Designing a nanobody against an anti-sigma factor antagonist

Target, the anti-sigma factor antagonist: MCVHETNATSGQRQNHSTPEKLPAPCRQARSYLARGSTVVELHGTIDLSTIPEIQLHTDAATARPGVCVVVDLRPVDFFDCSTLGLLCRTRRRALERGGHLILVCAHPWHLRILQAAGVGTLFAPLATVEDALQNGH

Starting nanobody, numbered sequentially rather than by an antibody scheme: EVQLVESGGGLVQPGRSLTLSCAASGFTFSSKVMGWYRQAPGKQRELVAAIYDDATYYADSVKGRFTISRDNAKNSIYLQMNSLRPEDTALYYCAAGNIFSLRRPDYWGQGTQVTVSS

Predicted starting complex, target first:
Amino acid sequence: MCVHETNATSGQRQNHSTPEKLPAPCRQARSYLARGSTVVELHGTIDLSTIPEIQLHTDAATARPGVCVVVDLRPVDFFDCSTLGLLCRTRRRALERGGHLILVCAHPWHLRILQAAGVGTLFAPLATVEDALQNGH
Amino acid sequence: EVQLVESGGGLVQPGRSLTLSCAASGFTFSSKVMGWYRQAPGKQRELVAAIYDDATYYADSVKGRFTISRDNAKNSIYLQMNSLRPEDTALYYCAAGNIFSLRRPDYWGQGTQVTVSS
Repeated sequence: MCVHETNATSGQRQNHSTPEKLPAPCRQARSYLARGSTVVELHGTIDLSTIPEIQLHTDAATARPGVCVVVDLRPVDFFDCSTLGLLCRTRRRALERGGHLILVCAHPWHLRILQAAGVGTLFAPLATVEDALQNGH
Repeated sequence: EVQLVESGGGLVQPGRSLTLSCAASGFTFSSKVMGWYRQAPGKQRELVAAIYDDATYYADSVKGRFTISRDNAKNSIYLQMNSLRPEDTALYYCAAGNIFSLRRPDYWGQGTQVTVSS
């Protein structure tokens, strides 16, 4: 369980709101900086029980004005409607702060979930993080 | 009334093949996600494979050995099971639902037994 104090050491630096501190990785999520974007990489099964831990990552990635956030679903095995709610929340947070969200999703099954939910055009997912970093600038 | 009827189970030797069939009625077949699930003795039911339109999903334990397919004209799905192993022994269920509820399908068949044993 990612929320259960996997990183108890204080590593937080909050001087001059630079986005230098990202949440510690958990089983379902890790965040990293790449070419001026924050990439949130999701893993495994994503459902209502894991959303709170993942939301720590996506909220941190959208905390600053003007940020580009890449959400990478390629390592996800399985997700449901709760993931769609998370993605929509993350996109809204980015837009409200003058930034944007790029979704990376290549698995045909996951692309069909996005299409069936009516958000395929909204997210317009790219096949790789490399493409997202090139097109997110 | 929704009905899902599985067939094609049986006793086979390791390394052999079986094809399971599931005939569906009582709902708009082409609009549903169809899937195969299995439950081994003493274990929880698990998703084996699913199909929606022409997109497919497979559990890691069966990738490369099992193939799901559908025939909308016959309201049927199939599971081709190759290179069967003793750990594939289970009661296999056909199920139907929407793409958001694969963990809890809306409808289930009664199951067909597959036993892989020498």

None of these binders has been made or tested, and all structures and outcomes are computed predictions.

Mutant 1. Binder Tyr57 rests against target Trp109, while binder Arg103 touches target Phe78 and forms a salt bridge with Asp47. What is your verdict on Y57N+R103L: a help, a hindrance or neither? Result: a large predicted help, and the pair is kept. Asn57 hydrogen-bonds to the target's His107 and Asp77 backbone and lies against Phe78 and Trp109. Leu103 meets target Thr45, Asp47, Phe79 and Asp80. The binder's framework joins in, with Leu47 against target Phe78 and a backbone hydrogen bond from Asp60 to target Asp77. This mutant alone cannot divide the credit between the swaps.

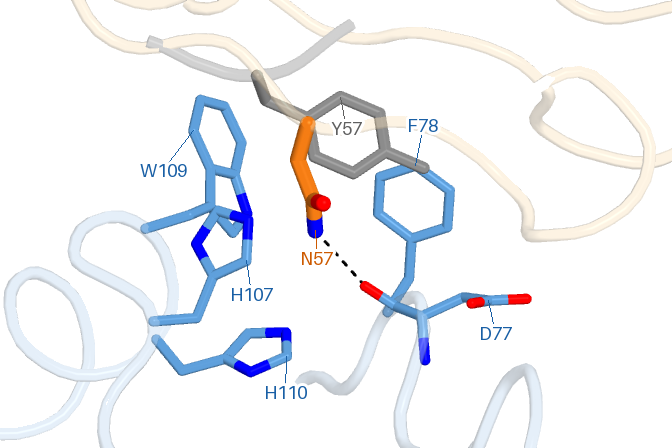
Y57N, with the old side chain in gray, the new in orange, and target Asp77, Phe78, His107, Trp109 and His110 in blue. In every panel, a dashed line is a polar contact in that particular model; only those that persist from model to model count as bonds in the text.

Mutant 2. Suppose the best design so far acquires N57Q, lengthening the amide that bonds to target Asp77 and His107. Which way does binding move? Result: sharply downward in the prediction, so Asn57 stays. Gln57 keeps the Asp77 bond but loses His107, and binder Asp60 loses its backbone bond. The polar group probably needs asparagine's shorter reach.

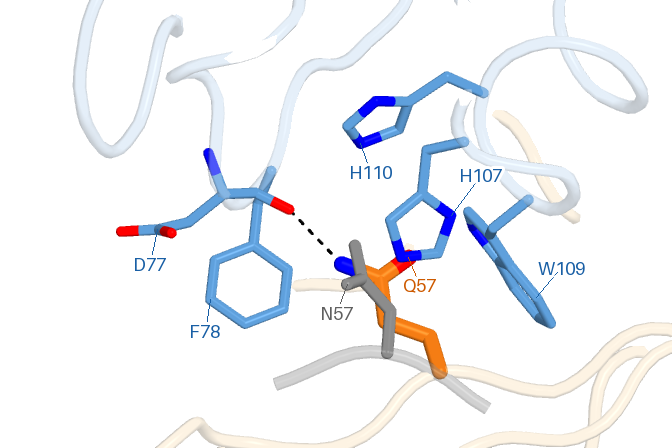
N57Q among target Asp77, Phe78, His107 and Trp109.

Mutant 3. Binder Ile51 only grazes target Trp109. Does I51F tend to improve binding or spoil it? Result: it seems to do neither in the model, and Ile51 stays. Phenylalanine is just as marginal a contact, so its ring apparently offers the target nothing.

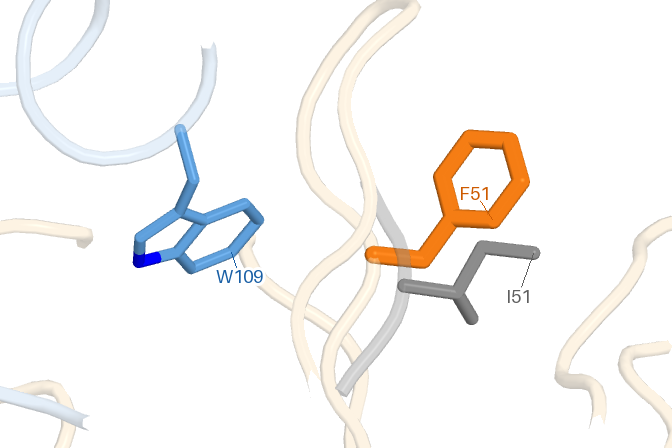
I51F near target Trp109.

Mutant 4. Binder Ala50 sits against target Trp109, and binder Ala59 brushes target Asp77 and Phe78. What would you anticipate from A50W+A59H? Result: a steep predicted decline, and both swaps are dropped. The nanobody can no longer be placed reliably, leaving no contacts to interpret. Crowding against Trp109 is plausible, but either swap could be responsible.

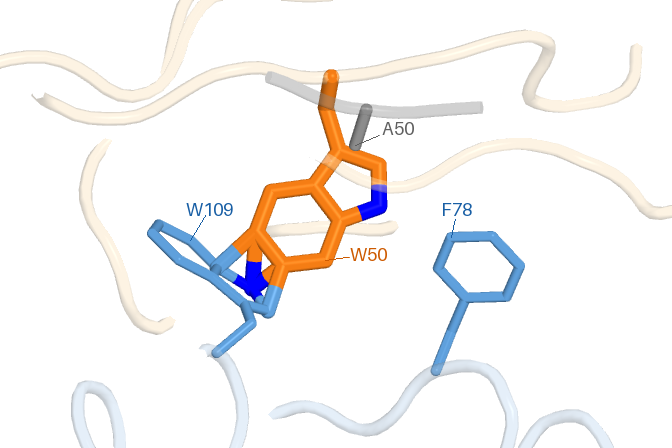
A50W beside target Phe78 and Trp109.

Mutant 5. Binder Tyr52, in CDR2, leans on target Trp109 and Arg112. Is Y52E a help, a hindrance or neither? Result: a predicted help, and it joins the best design so far. Glu52 still touches Trp109 and now forms a salt bridge with Arg112, which binder Ala55 also contacts. The likely gain is a complementary charge with the tryptophan contact preserved.

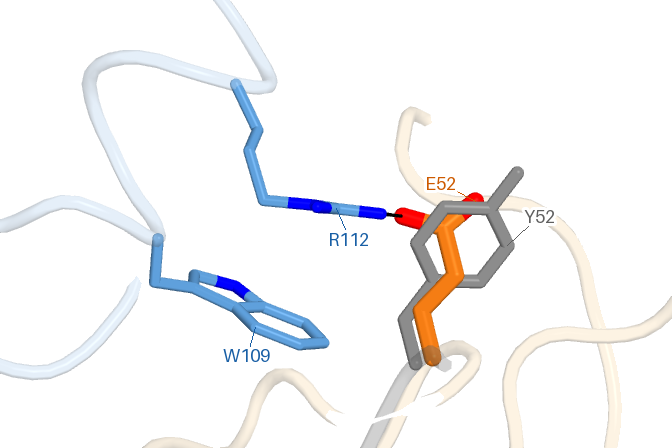
Y52E with target Trp109 and Arg112.

Mutant 6. Binder Ala55 touches the same target pair, Trp109 and Arg112. In which direction would A55V move binding? Result: probably nowhere, as the prediction stays about level, and Ala55 remains. Val55 also reaches target Pro108, and binder Ile99 and Leu102 pick up target Trp109, yet the added contacts bring no clear benefit.

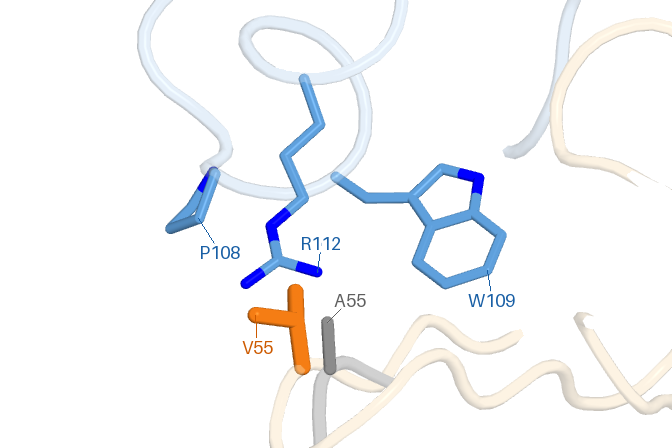
A55V beside target Pro108, Trp109 and Arg112.

Mutant 7. Binder Glu52 pairs with target Arg112, and binder Leu103 covers target Thr45, Asp47, Phe79 and Asp80. Does E52Y+L103R improve binding or spoil it? Result: it is predicted to spoil it badly and is discarded. No trustworthy arrangement of the complex emerges. Losing the Glu52 salt bridge may contribute, but the effects of the swaps cannot be separated here.

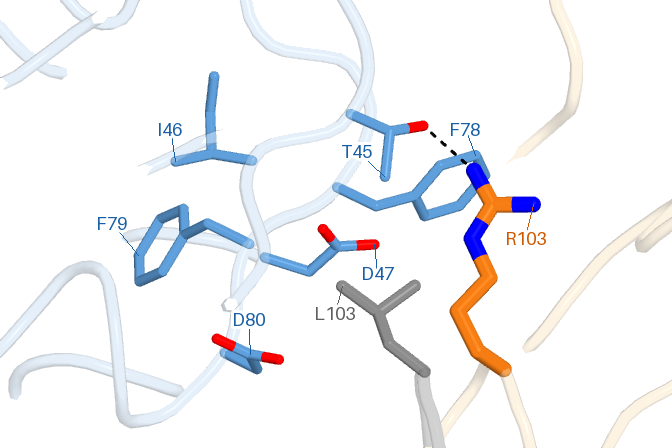
L103R among target Thr45, Asp47, Phe79 and Asp80.

Mutant 8. Binder Leu103 touches the acidic target residues Asp47 and Asp80, along with Thr45 and Phe79. What do you expect from L103K? Result: a large decline in predicted binding, so leucine stays. Lys103 forms a salt bridge with Asp47 but gives up the rest of the patch. A charge pair seems a poor trade for leucine's broader fit.

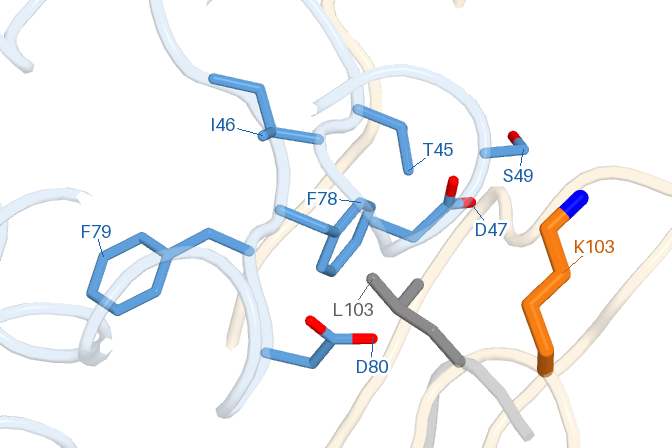
L103K with target Thr45, Asp47, Ser49, Phe79 and Asp80.

Mutant 9. Binder Ala50 abuts target Trp109, and binder Asn57 bonds to target Asp77 and His107. How do you judge A50Y+N57I: help, hindrance or neither? Result: a major predicted hindrance, and neither swap is kept. The model finds no dependable way to seat the binder. Isoleucine cannot make side-chain hydrogen bonds and tyrosine may be too bulky, though neither explanation is tested alone.

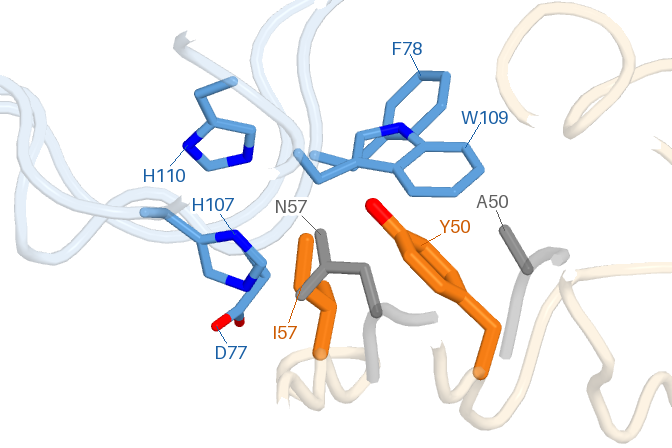
A50Y+N57I near target Asp77, Phe78, His107 and Trp109.

Mutant 10. Binder Tyr58 scarcely reaches target Asp77 and Phe78. If the best design so far takes on Y58N, where does binding go? Result: it stays essentially flat in the prediction, and Tyr58 is retained. Asn58 remains peripheral, which probably explains why the swap matters so little.

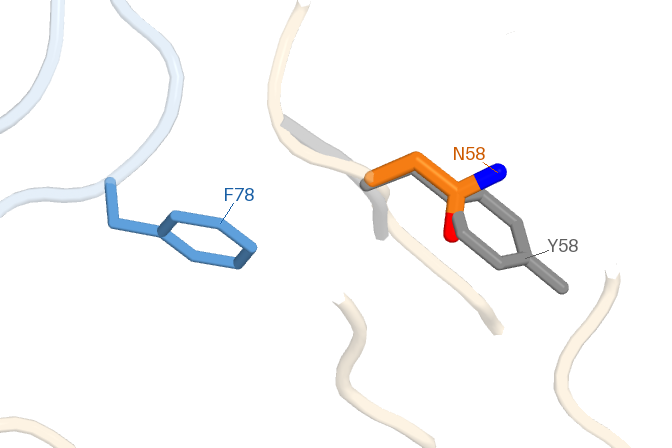
Y58N near target Phe78.

Mutant 11. Binder Phe100, in CDR3, lies on a hydrophobic target surface made of Leu84, Ile113, Ala116 and Ala117. Will F100L tend to improve binding or spoil it? Result: it improves predicted binding and is carried forward. Leu100 keeps only the alanine contacts, but its backbone now hydrogen-bonds to that of target Cys81. Binder Ile99 and Leu102 gain target Trp109, and Leu102 also meets target Phe78. The smaller side chain may let the loop settle more closely.

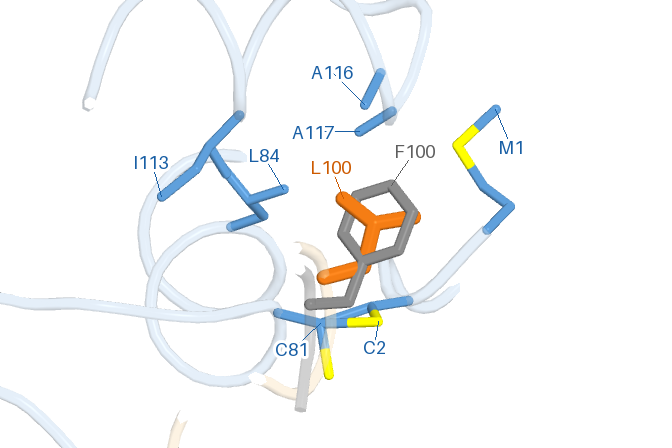
F100L among target Cys81, Leu84, Ile113, Ala116 and Ala117.

Mutant 12. Binder Leu102 touches target Phe78 and Trp109, while its neighbor Leu103 covers target Thr45, Asp47, Phe79 and Asp80. What would you anticipate from L102F+L103R? Result: a large computed decline, so both leucines stay. Phe102 holds no lasting contact, and Arg103 forms a salt bridge with Asp47 but loses Thr45 and Phe79. Either loss of packing could matter.

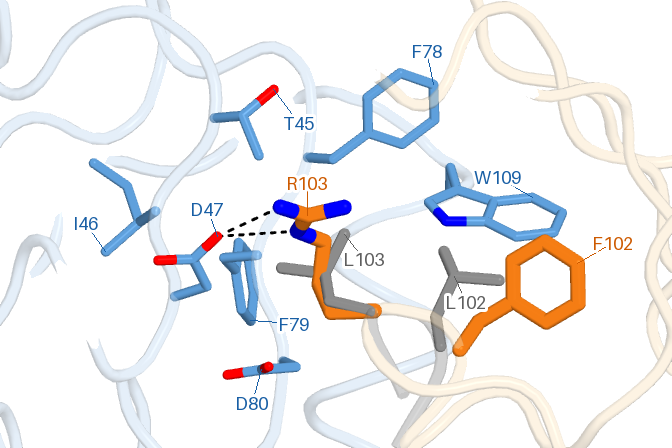
L102F+L103R with target Thr45, Asp47, Phe78, Phe79, Asp80 and Trp109.

Mutant 13. Binder Ser101 just skims target Asp80. Would you call S101T a help, a hindrance or neither? Result: neither, really, by prediction, and Ser101 stays. Thr101 only brushes target Asp80 and Cys81, so its extra methyl group seems to find little to press against.

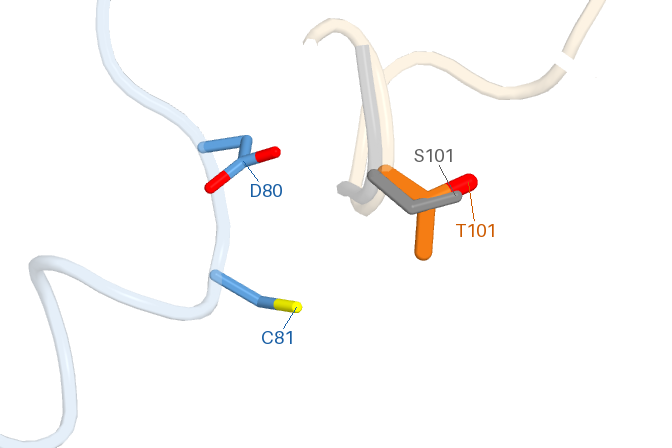
S101T beside target Asp80 and Cys81.

Mutant 14. Imagine L103V, which shortens the binder side chain lying on target Thr45, Asp47, Phe79 and Asp80. Which way would binding move? Result: downward, the model suggests, and leucine is kept. Val103 misses Phe79, and binder Leu102 loses target Phe78. Being nonpolar is apparently not enough without the length to span the patch.

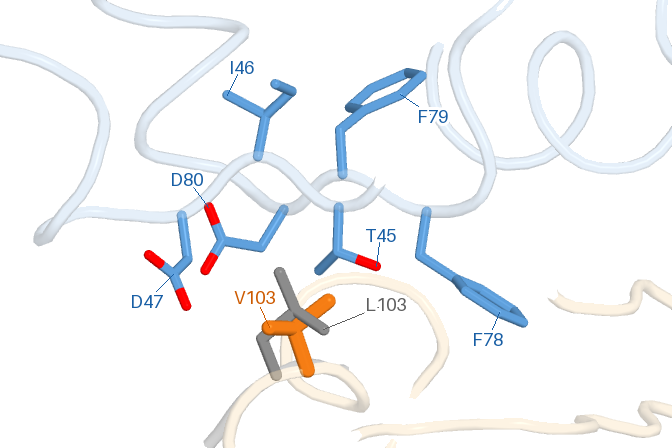
L103V among target Thr45, Asp47, Phe79 and Asp80.

Mutant 15. Binder Leu100 touches target Ala116 and Ala117 and shares a backbone hydrogen bond with Cys81. Does L100D improve binding or spoil it? Result: it weakens predicted binding and is set aside. Asp100 keeps the bond and lies against Cys81 but leaves the alanines, while binder Asp53 loses a salt bridge to target Arg112. A carboxylate probably suits this nonpolar surface poorly.

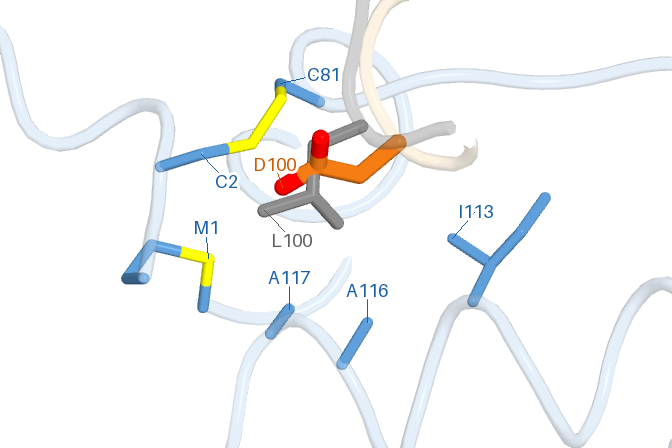
L100D near target Cys81, Ile113, Ala116 and Ala117.

Mutant 16. Binder Asn57 bonds to target Asp77 and His107 and rests against Phe78 and Trp109. What do you expect from N57Y alone? Result: a steep predicted decline, so Asn57 stays. Tyr57 bonds to the Asp77 backbone but loses His107. Binder Asp60 loses its backbone bond, and binder Leu103 slips off target Asp47 and Phe79. As with glutamine, a larger residue seems to disturb the seating of the whole binder.

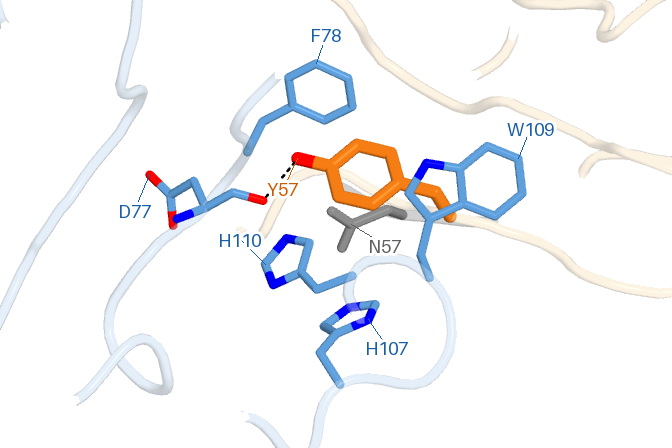
N57Y with target Asp77, Phe78, His107 and Trp109.

Mutant 17. Binder Leu103 still spans target Thr45, Asp47, Phe79 and Asp80. What is your verdict on L103R by itself? Result: a large predicted hindrance, and it is not adopted. Arg103 touches Asp80 and pairs with Asp47, and binder Lys63 gains a salt bridge to target Asp77. However, the Thr45 and Phe79 contacts disappear, and binder Leu102 leaves target Phe78. As with lysine, charge pairing apparently cannot repay the lost packing.

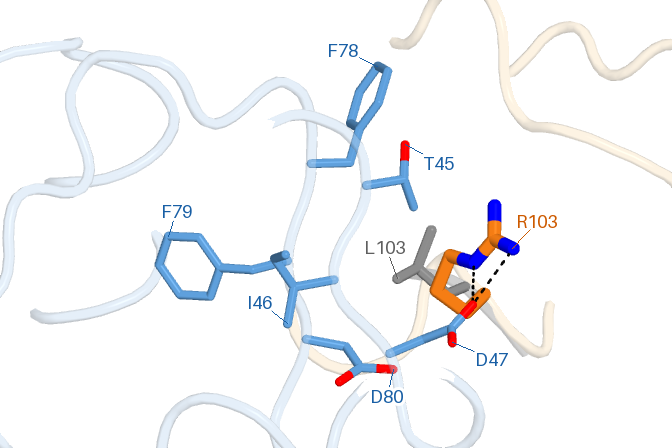
L103R beside target Thr45, Asp47, Phe78, Phe79 and Asp80.

The best design overall is mutant 11, which carries Y52E+Y57N+F100L+R103L. Its interface is modeled with confidence, and it is predicted to bind far better than the starting nanobody.

Final sequence: EVQLVESGGGLVQPGRSLTLSCAASGFTFSSKVMGWYRQAPGKQRELVAAIEDDATNYADSVKGRFTISRDNAKNSIYLQMNSLRPEDTALYYCAAGNILSLLRPDYWGQGTQVTVSS

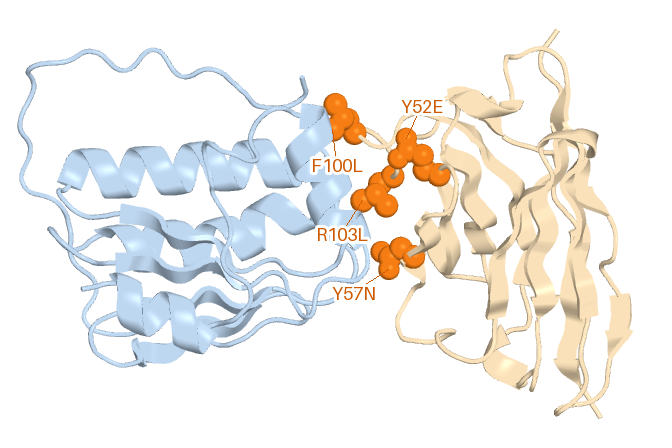
The final complex, with the target in pale blue, the binder in pale orange, and the side chains that differ from the start as orange spheres.

What, then, does this target want? In the binder's CDR2, the predictions favor asparagine at 57, a short amide that bonds to target His107 and the Asp77 backbone, and glutamate at 52, opposite target Arg112. In CDR3 they favor leucine at 100, against target Ala116 and Ala117, and leucine at 103, long enough to reach target Phe79. Binder Val33, Ala50, Ala55, Ile99 and Leu102 give target Trp109 a nonpolar surround.

The predictions argue against a larger residue at binder position 57, an acid at 100, and a shorter or positively charged side chain at 103, however inviting the nearby target aspartates look. Aromatic rings at 50 and 102 are suspect, although they appear only alongside other swaps. The swaps tried at 51, 55, 58 and 101 make little predicted difference.